Mutating a minibinder against a Hymenobacter CBM-cenC domain-containing protein

The target is a CBM-cenC domain-containing protein from Hymenobacter: MKPLSLFAAVAFVTTLGSCSKDSSANLPEGTVTYNNFENVQGWGGANEPSVTTERAHSGKYSVITKPELDFGYTYVNTLGQMTGGKPKKITVSGWAWVPDKDANAALVVDIKHSPANGSQVFYGLLEMGRNVKKFGDWQEVNKTFDLPDSIASGNLCKVYMWRGSSPRPVYLDDVSIKIEK

The starting binder is: MEEKRFPSLQDAIKYAYKYAKKAKKEKVKVRAYYSDDGNLYEVVFYLERTDDGRVFIDDMEIKKVQ

A model of the two together, with the target as the first chain:
Amino acid sequence: MKPLSLFAAVAFVTTLGSCSKDSSANLPEGTVTYNNFENVQGWGGANEPSVTTERAHSGKYSVITKPELDFGYTYVNTLGQMTGGKPKKITVSGWAWVPDKDANAALVVDIKHSPANGSQVFYGLLEMGRNVKKFGDWQEVNKTFDLPDSIASGNLCKVYMWRGSSPRPVYLDDVSIKIEK
Amino acid sequence: MEEKRFPSLQDAIKYAYKYAKKAKKEKVKVRAYYSDDGNLYEVVFYLERTDDGRVFIDDMEIKKVQ
Repeated sequence: MKPLSLFAAVAFVTTLGSCSKDSSANLPEGTVTYNNFENVQGWGGANEPSVTTERAHSGKYSVITKPELDFGYTYVNTLGQMTGGKPKKITVSGWAWVPDKDANAALVVDIKHSPANGSQVFYGLLEMGRNVKKFGDWQEVNKTFDLPDSIASGNLCKVYMWRGSSPRPVYLDDVSIKIEK
Repeated sequence: MEEKRFPSLQDAIKYAYKYAKKAKKEKVKVRAYYSDDGNLYEVVFYLERTDDGRVFIDDMEIKKVQ
């Protein structure tokens, strides 16, 4: 089973780059979840293959995609559990380490009709190779998606890292998801 | 026109990147079909080529086929 909504639930609160206590006031308004992969070590289970110590923006851990590993970091929840009202926009952000111009992994926003019905409602890509300002260094990336009027609270929202066709490892850390009404 | 069908959206996206790289145009539009969860979808990709020859997706329009 992919990382459960319980681990990605709004109740989890962290400071950026710190495991110390935190208040929601330290996060941008509308933040649904934040993950620096330190307080949820083993996100997706103890043997989650995409969690790595090879490099990190904060702490010891980040997530990786590479030619032998197409998917990493997955947040899963229904839209109704993520927000109390009907969202109009979703913003995903994080810190990406992209080795060179030919490596273009993506952070995907994938919305399906429901847990039981996989009919497509929305699909969007944050292309990391497009969005970094510098290769071979950690760079903040973000993208805001306009959601279709047809979304509903029962829709299942997944946010995950996808290698695409990148021929080299790409790393992602300090991921946040923000909802706007 | 030749109909391109894929077993997943991921495969259709990879096809769109490959097609746009070969087209060597600043703006490229690609139409494809994919199956997901027993449904057939049409996807239209709008891609751009940057000055350094990379191709990125500006937009996707996905519609369930009746």

All structures and mutation effects here are computed predictions rather than measurements.

Q: Trial 1 makes E48W and I57M. Binder E48 forms a salt bridge with target R130, and I57 makes backbone hydrogen bonds to target E127 and R130. Is the variant predicted to improve on the starting design?

A: No, it is a step backward. M57 keeps the backbone bonds, while W48 rests against target R130. Losing the charge pair may be the cost.

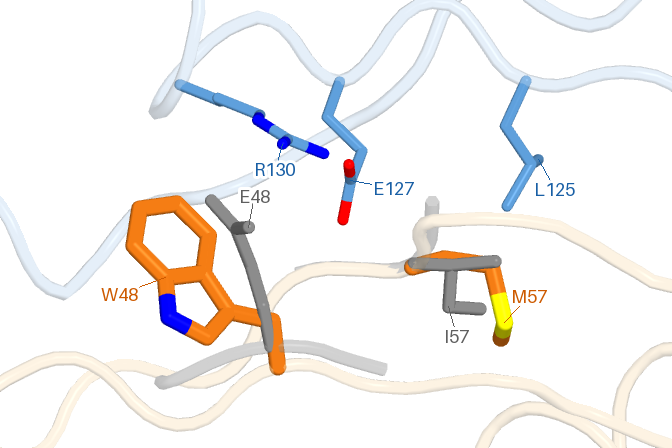
I57M and E48W near target L125, E127 and R130, with old side chains gray, new ones orange and target residues blue. Dashes in these pictures mark polar contacts in a single prediction; the text follows the consensus of the predictions, so the two can differ.

Q: Trial 2 makes K14D, Y17F and M60Y. Binder K14 touches target W162 and G164, Y17 hydrogen-bonds to target E127, and M60 lies against target Y123 and L125. Do these mutations strengthen the predicted hold?

A: No, predicted binding gets far weaker. The binder cannot be placed reliably, so no contacts explain why.

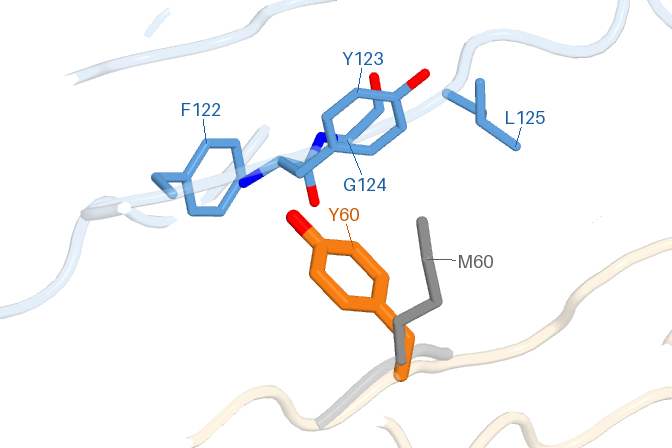
M60Y, overlaid on the earlier pose, with target F122, Y123, G124 and L125.

Q: Trial 3 makes L9Q, N39G and E48R. Binder L9 touches target Y123, N39 hydrogen-bonds to target S119, and E48 pairs with target R130. Is this a predicted improvement or regression?

A: A large regression. Q9 still meets target Y123, but the binder shifts, G39 makes no lasting contact, and binder D37 leaves target G118. Repulsion between R48 and target R130 plausibly contributes.

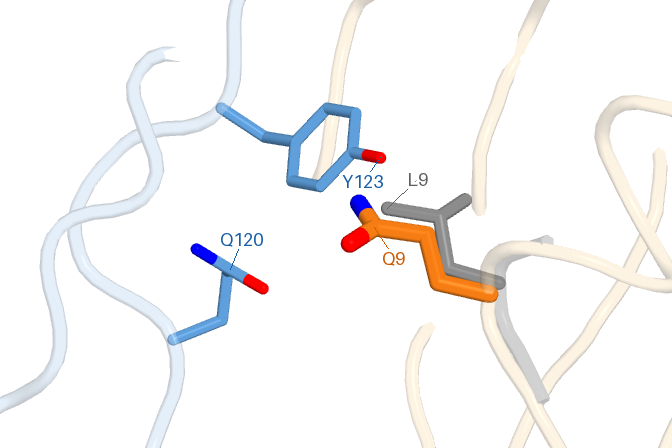
L9Q with target Q120 and Y123.

Q: Trial 4 makes D37P, E48D and V55D. Binder D37 hydrogen-bonds to the backbone of target G118, E48 pairs with target R130, and V55 grazes target E127. Suppose someone claims this beats the running best. Agree or disagree?

A: Disagree; it is predicted to bind worse. D55 gains a backbone bond to target R130, but P37 and D48 make no stable contact. Aspartate may be too short to keep the salt bridge.

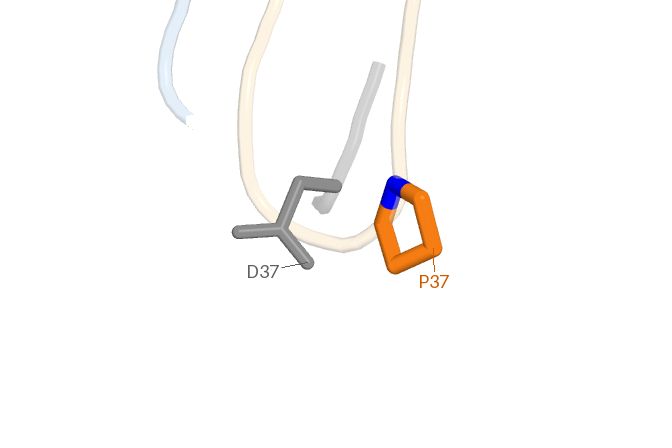
D37P, with the old binder overlaid on the new pose and no target residue near enough to draw.

Q: Trial 5 makes K14N, Y34L and F56E. Binder K14 touches target W162 and G164, Y34 brushes target Q120, and F56 sits against target N104, E127, G129 and R130. Would you expect an improvement on the running best?

A: The prediction is a large step backward, with no trustworthy pose. One possible cause is swapping an aromatic ring for an acid beside target E127.

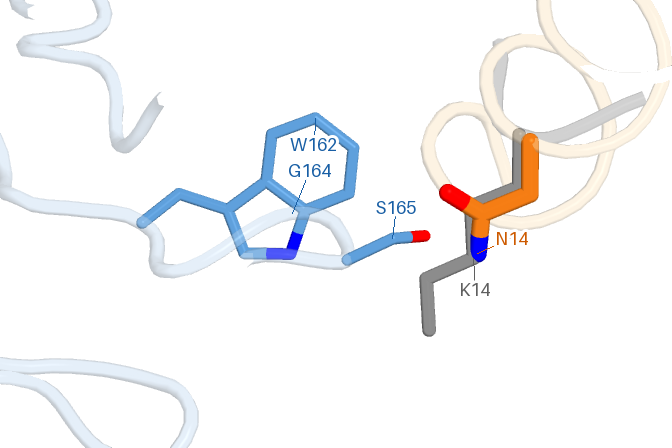
K14N, overlaid on the earlier pose, with target W162, G164 and S165.

Q: Trial 6 makes D36W, R54Y and D58E. Binder D36 and D58 form salt bridges with target K112 and R130 respectively, while R54 touches target K101 and bonds to the backbone of target G129. Does the hold strengthen?

A: No, modelled binding is far weaker. The binder's placement is uncertain, leaving the cause unresolved.

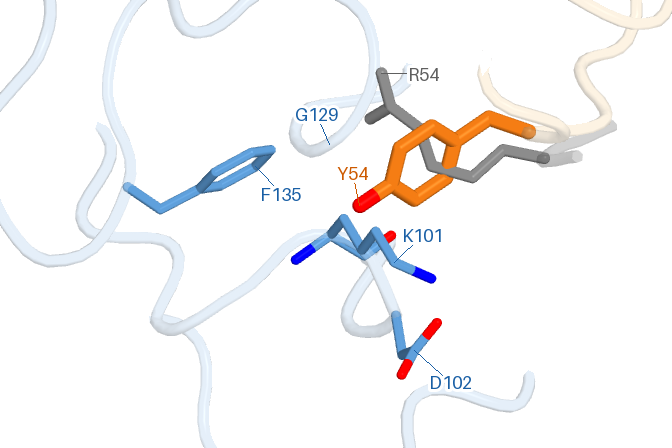
R54Y, overlaid on the earlier pose, with target K101, D102, G129 and F135.

Q: Trial 7 makes L9I, Y17E and I57V. Binder L9 touches target Y123, Y17 hydrogen-bonds to target E127, and I57 makes backbone bonds to target E127 and R130. Improvement or regression?

A: Neither; predicted binding is on par. I9 still meets target Y123, and V57 nestles against target L125. That packing may offset repulsion between E17 and target E127.

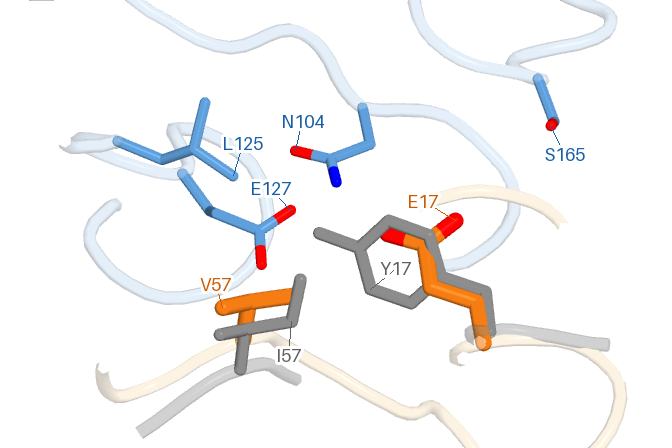
I57V and Y17E with target N104, L125, E127 and S165.

Q: Trial 8 makes I13D and F56Y. On the binder's helix, I13 touches target Y123 and W162; on its fourth strand, F56 touches target N104, E127, G129 and R130. The claim is that this binds better. Agree or disagree?

A: Disagree; it is predicted to bind far worse, with no dependable pose. Burying a charge against aromatic rings is probably costly, though F56Y may contribute.

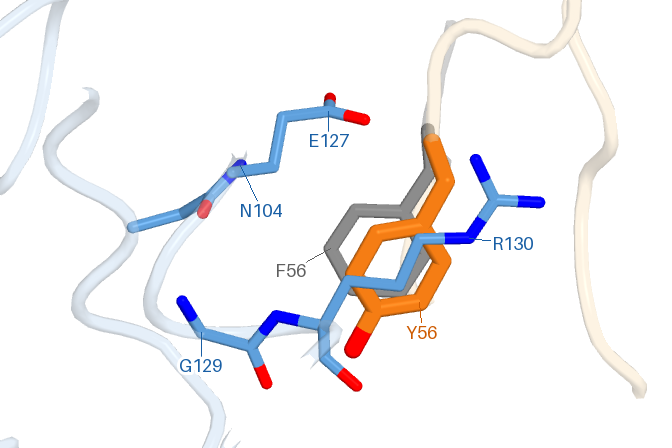
F56Y, overlaid on the earlier pose, with target N104, E127, G129 and R130.

Q: Trial 9 makes D58Q and M60V. Binder D58 pairs with target R130, and M60 lies against target Y123 and L125. Is an improvement predicted?

A: No, a step backward. Q58 trades the salt bridge for a backbone bond to target K143, and V60 hardly reaches target Y123 and L125, suggesting valine is too small.

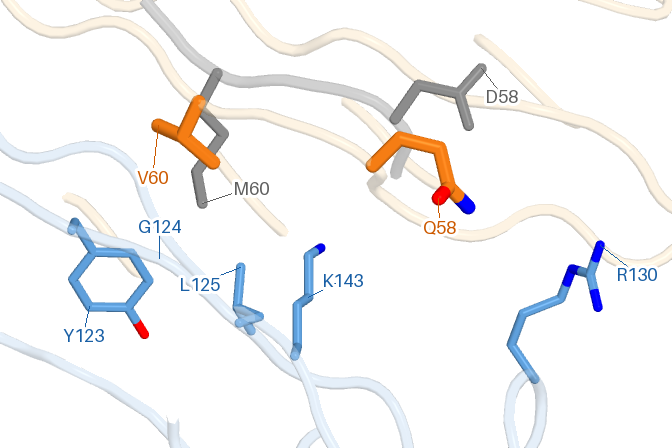
M60V and D58Q with target Y123, L125, R130 and K143.

Q: Trial 10 makes L9I, I57V and M60I. Binder L9 touches target Y123, I57 makes backbone bonds to target E127 and R130, and M60 touches target Y123 and L125. Do these tighten the hold?

A: Yes, predicted binding strengthens, and all three mutations enter the running best. I9 and I60 keep their partners, V57 adds packing against target L125, and binder Y34 gains a hydrogen bond to target Q120. These beta-branched side chains may fit the hydrophobic patch better, though none earns the credit alone.

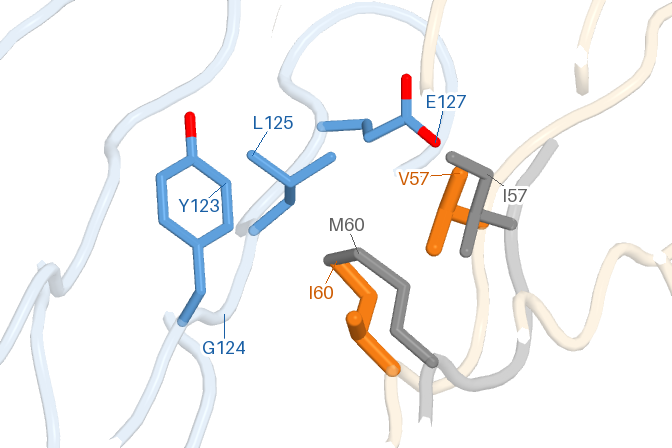
I57V and M60I with target Y123, G124, L125 and E127.

Q: Trial 11 makes D36A and Y41M, on the binder's second and third strands. D36 pairs with target K112, while Y41 touches target Q120 and hydrogen-bonds to its backbone. Improvement or regression over the running best?

A: A predicted improvement, and both mutations carry forward. A36 rests against target S119, and M41 against target S119 and Q120. Close packing may suit this loop better than the polar bonds given up.

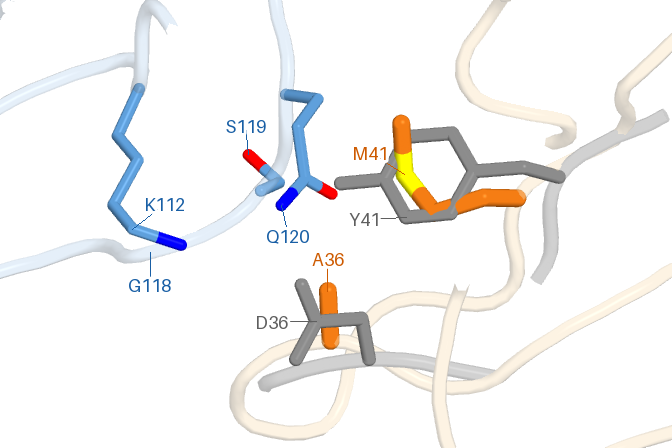
Y41M and D36A with target K112, G118, S119 and Q120.

Q: Trial 12 makes I9T and D37M. Binder I9 touches target Y123, and D37, in a loop, bonds to the backbone of target G118. Someone calls this a better binder. Agree or disagree?

A: Disagree; predicted binding is far worse. T9 still touches target Y123 and hydrogen-bonds to target Q120, while M37 leaves target G118 for N117. Polarity at position 9 and the lost loop bond may both hurt.

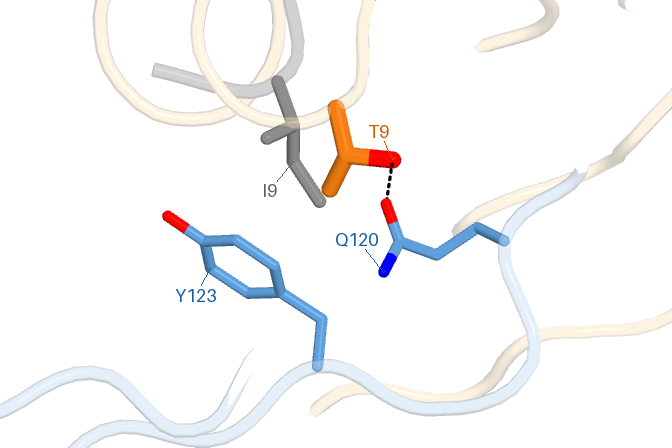
I9T with target Q120 and Y123.

Q: Trial 13 makes R54Y and F56K. Binder R54 touches target K101 and bonds to its backbone, and F56 meets target N104, E127, G129 and R130. Is this predicted to improve on the running best?

A: No, it is roughly equal. Y54 touches target K101, D102 and R130, hydrogen-bonding to D102. K56 keeps only target R130, and binder E48 loses its salt bridge. Gains and losses seem to cancel.

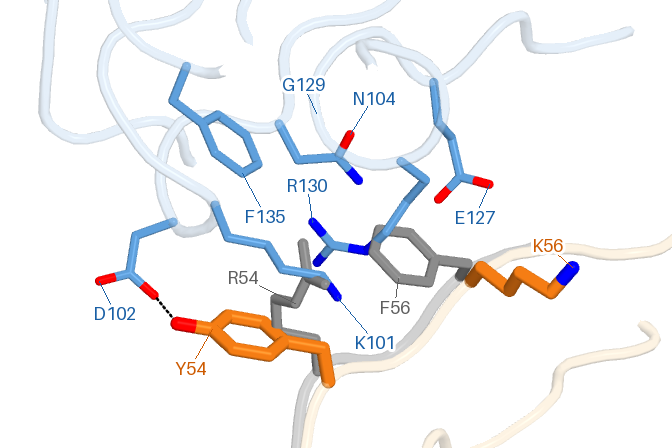
R54Y and F56K with target K101, D102, N104, E127, G129 and R130.

Q: Trial 14 makes F56D, I60M and I62Q along the binder's fourth strand. F56 meets target N104, E127, G129 and R130, I60 target Y123 and L125, and I62 target Q120 and Y123. Does the grip strengthen?

A: No, computed binding gets far weaker. D56 pairs with target R130 but sits near the like-charged E127, and binder E48 loses its salt bridge. M60 keeps its partners, and Q62 bonds to the backbone of target Y123. The new polar bonds probably cannot replace hydrophobic packing.

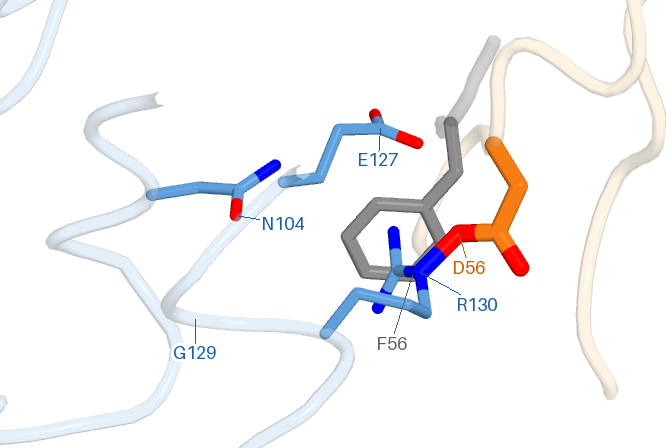
F56D with target N104, E127, G129 and R130.

Q: Trial 15 makes I9V and D37S. Binder I9 touches target Y123, and D37 bonds to the backbone of target G118. Improvement or regression?

A: Neither; it is predicted to perform on par. V9 and S37 preserve those interactions, which likely explains the tie, and S37 also touches target N117.

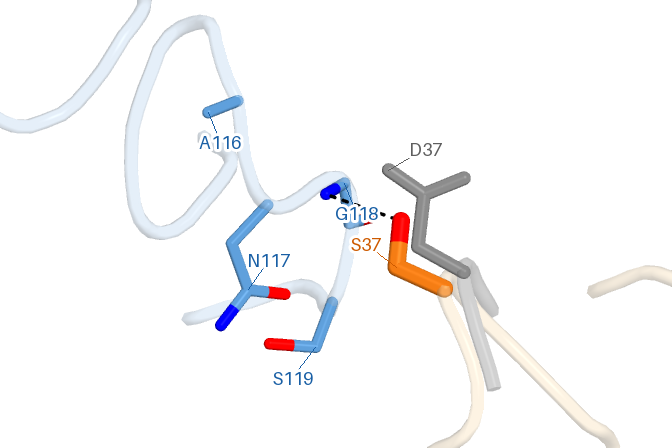
D37S with target A116, N117, G118 and S119.

Q: Trial 16 makes Y34F and F56W. Binder Y34 touches and hydrogen-bonds to target Q120, and F56 meets target N104, E127, G129 and R130. The claim is that this beats the running best. Agree or disagree?

A: Disagree; predicted binding is about equal. Both new rings keep the same packing partners, and the hydrogen bond that F34 lacks appears dispensable.

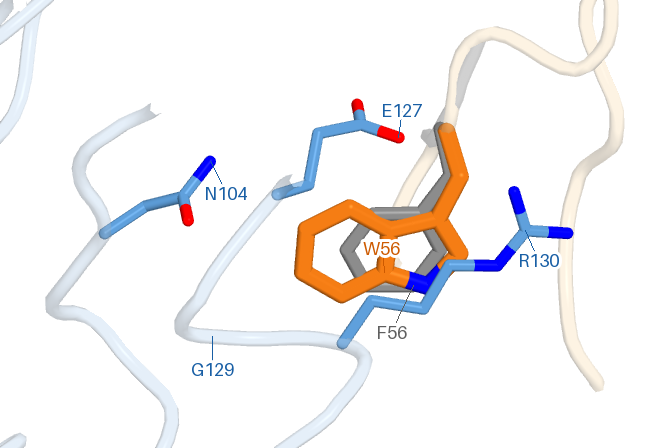
F56W with target N104, E127, G129 and R130.

The best design overall comes from trial 11 and carries L9I, D36A, Y41M, I57V and M60I. It has a confidently modelled interface and is predicted to bind better than the start: MEEKRFPSIQDAIKYAYKYAKKAKKEKVKVRAYYSADGNLMEVVFYLERTDDGRVFVDDIEIKKVQ

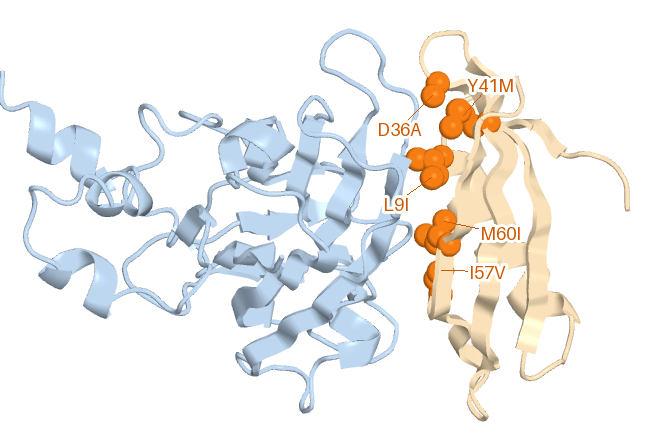
The final complex, with the target pale blue, the binder pale orange and side chains that differ from the start as orange spheres.

What does this target want? Because mutations come in groups, each preference is an inference. The predictions favor hydrophobic side chains at binder positions 9, 13, 57, 60 and 62, covering target Y123, L125 and W162. Isoleucine or valine suits position 9, valine suits 57 and isoleucine suits 60.

Around target E127 and R130, they favor backbone bonds from binder position 57, keeping E48 and D58, and phenylalanine or tryptophan at 56, although lysine there is tolerated alongside Y54. At the target's G118 to Q120 loop, they favor binder A36 with M41, an aromatic ring at 34, and a small hydrogen-bonding residue at 37.

The predictions argue against polar replacements at binder positions 9, 13 and 62, acids at 56, valine or tyrosine at 60, and proline or methionine at 37.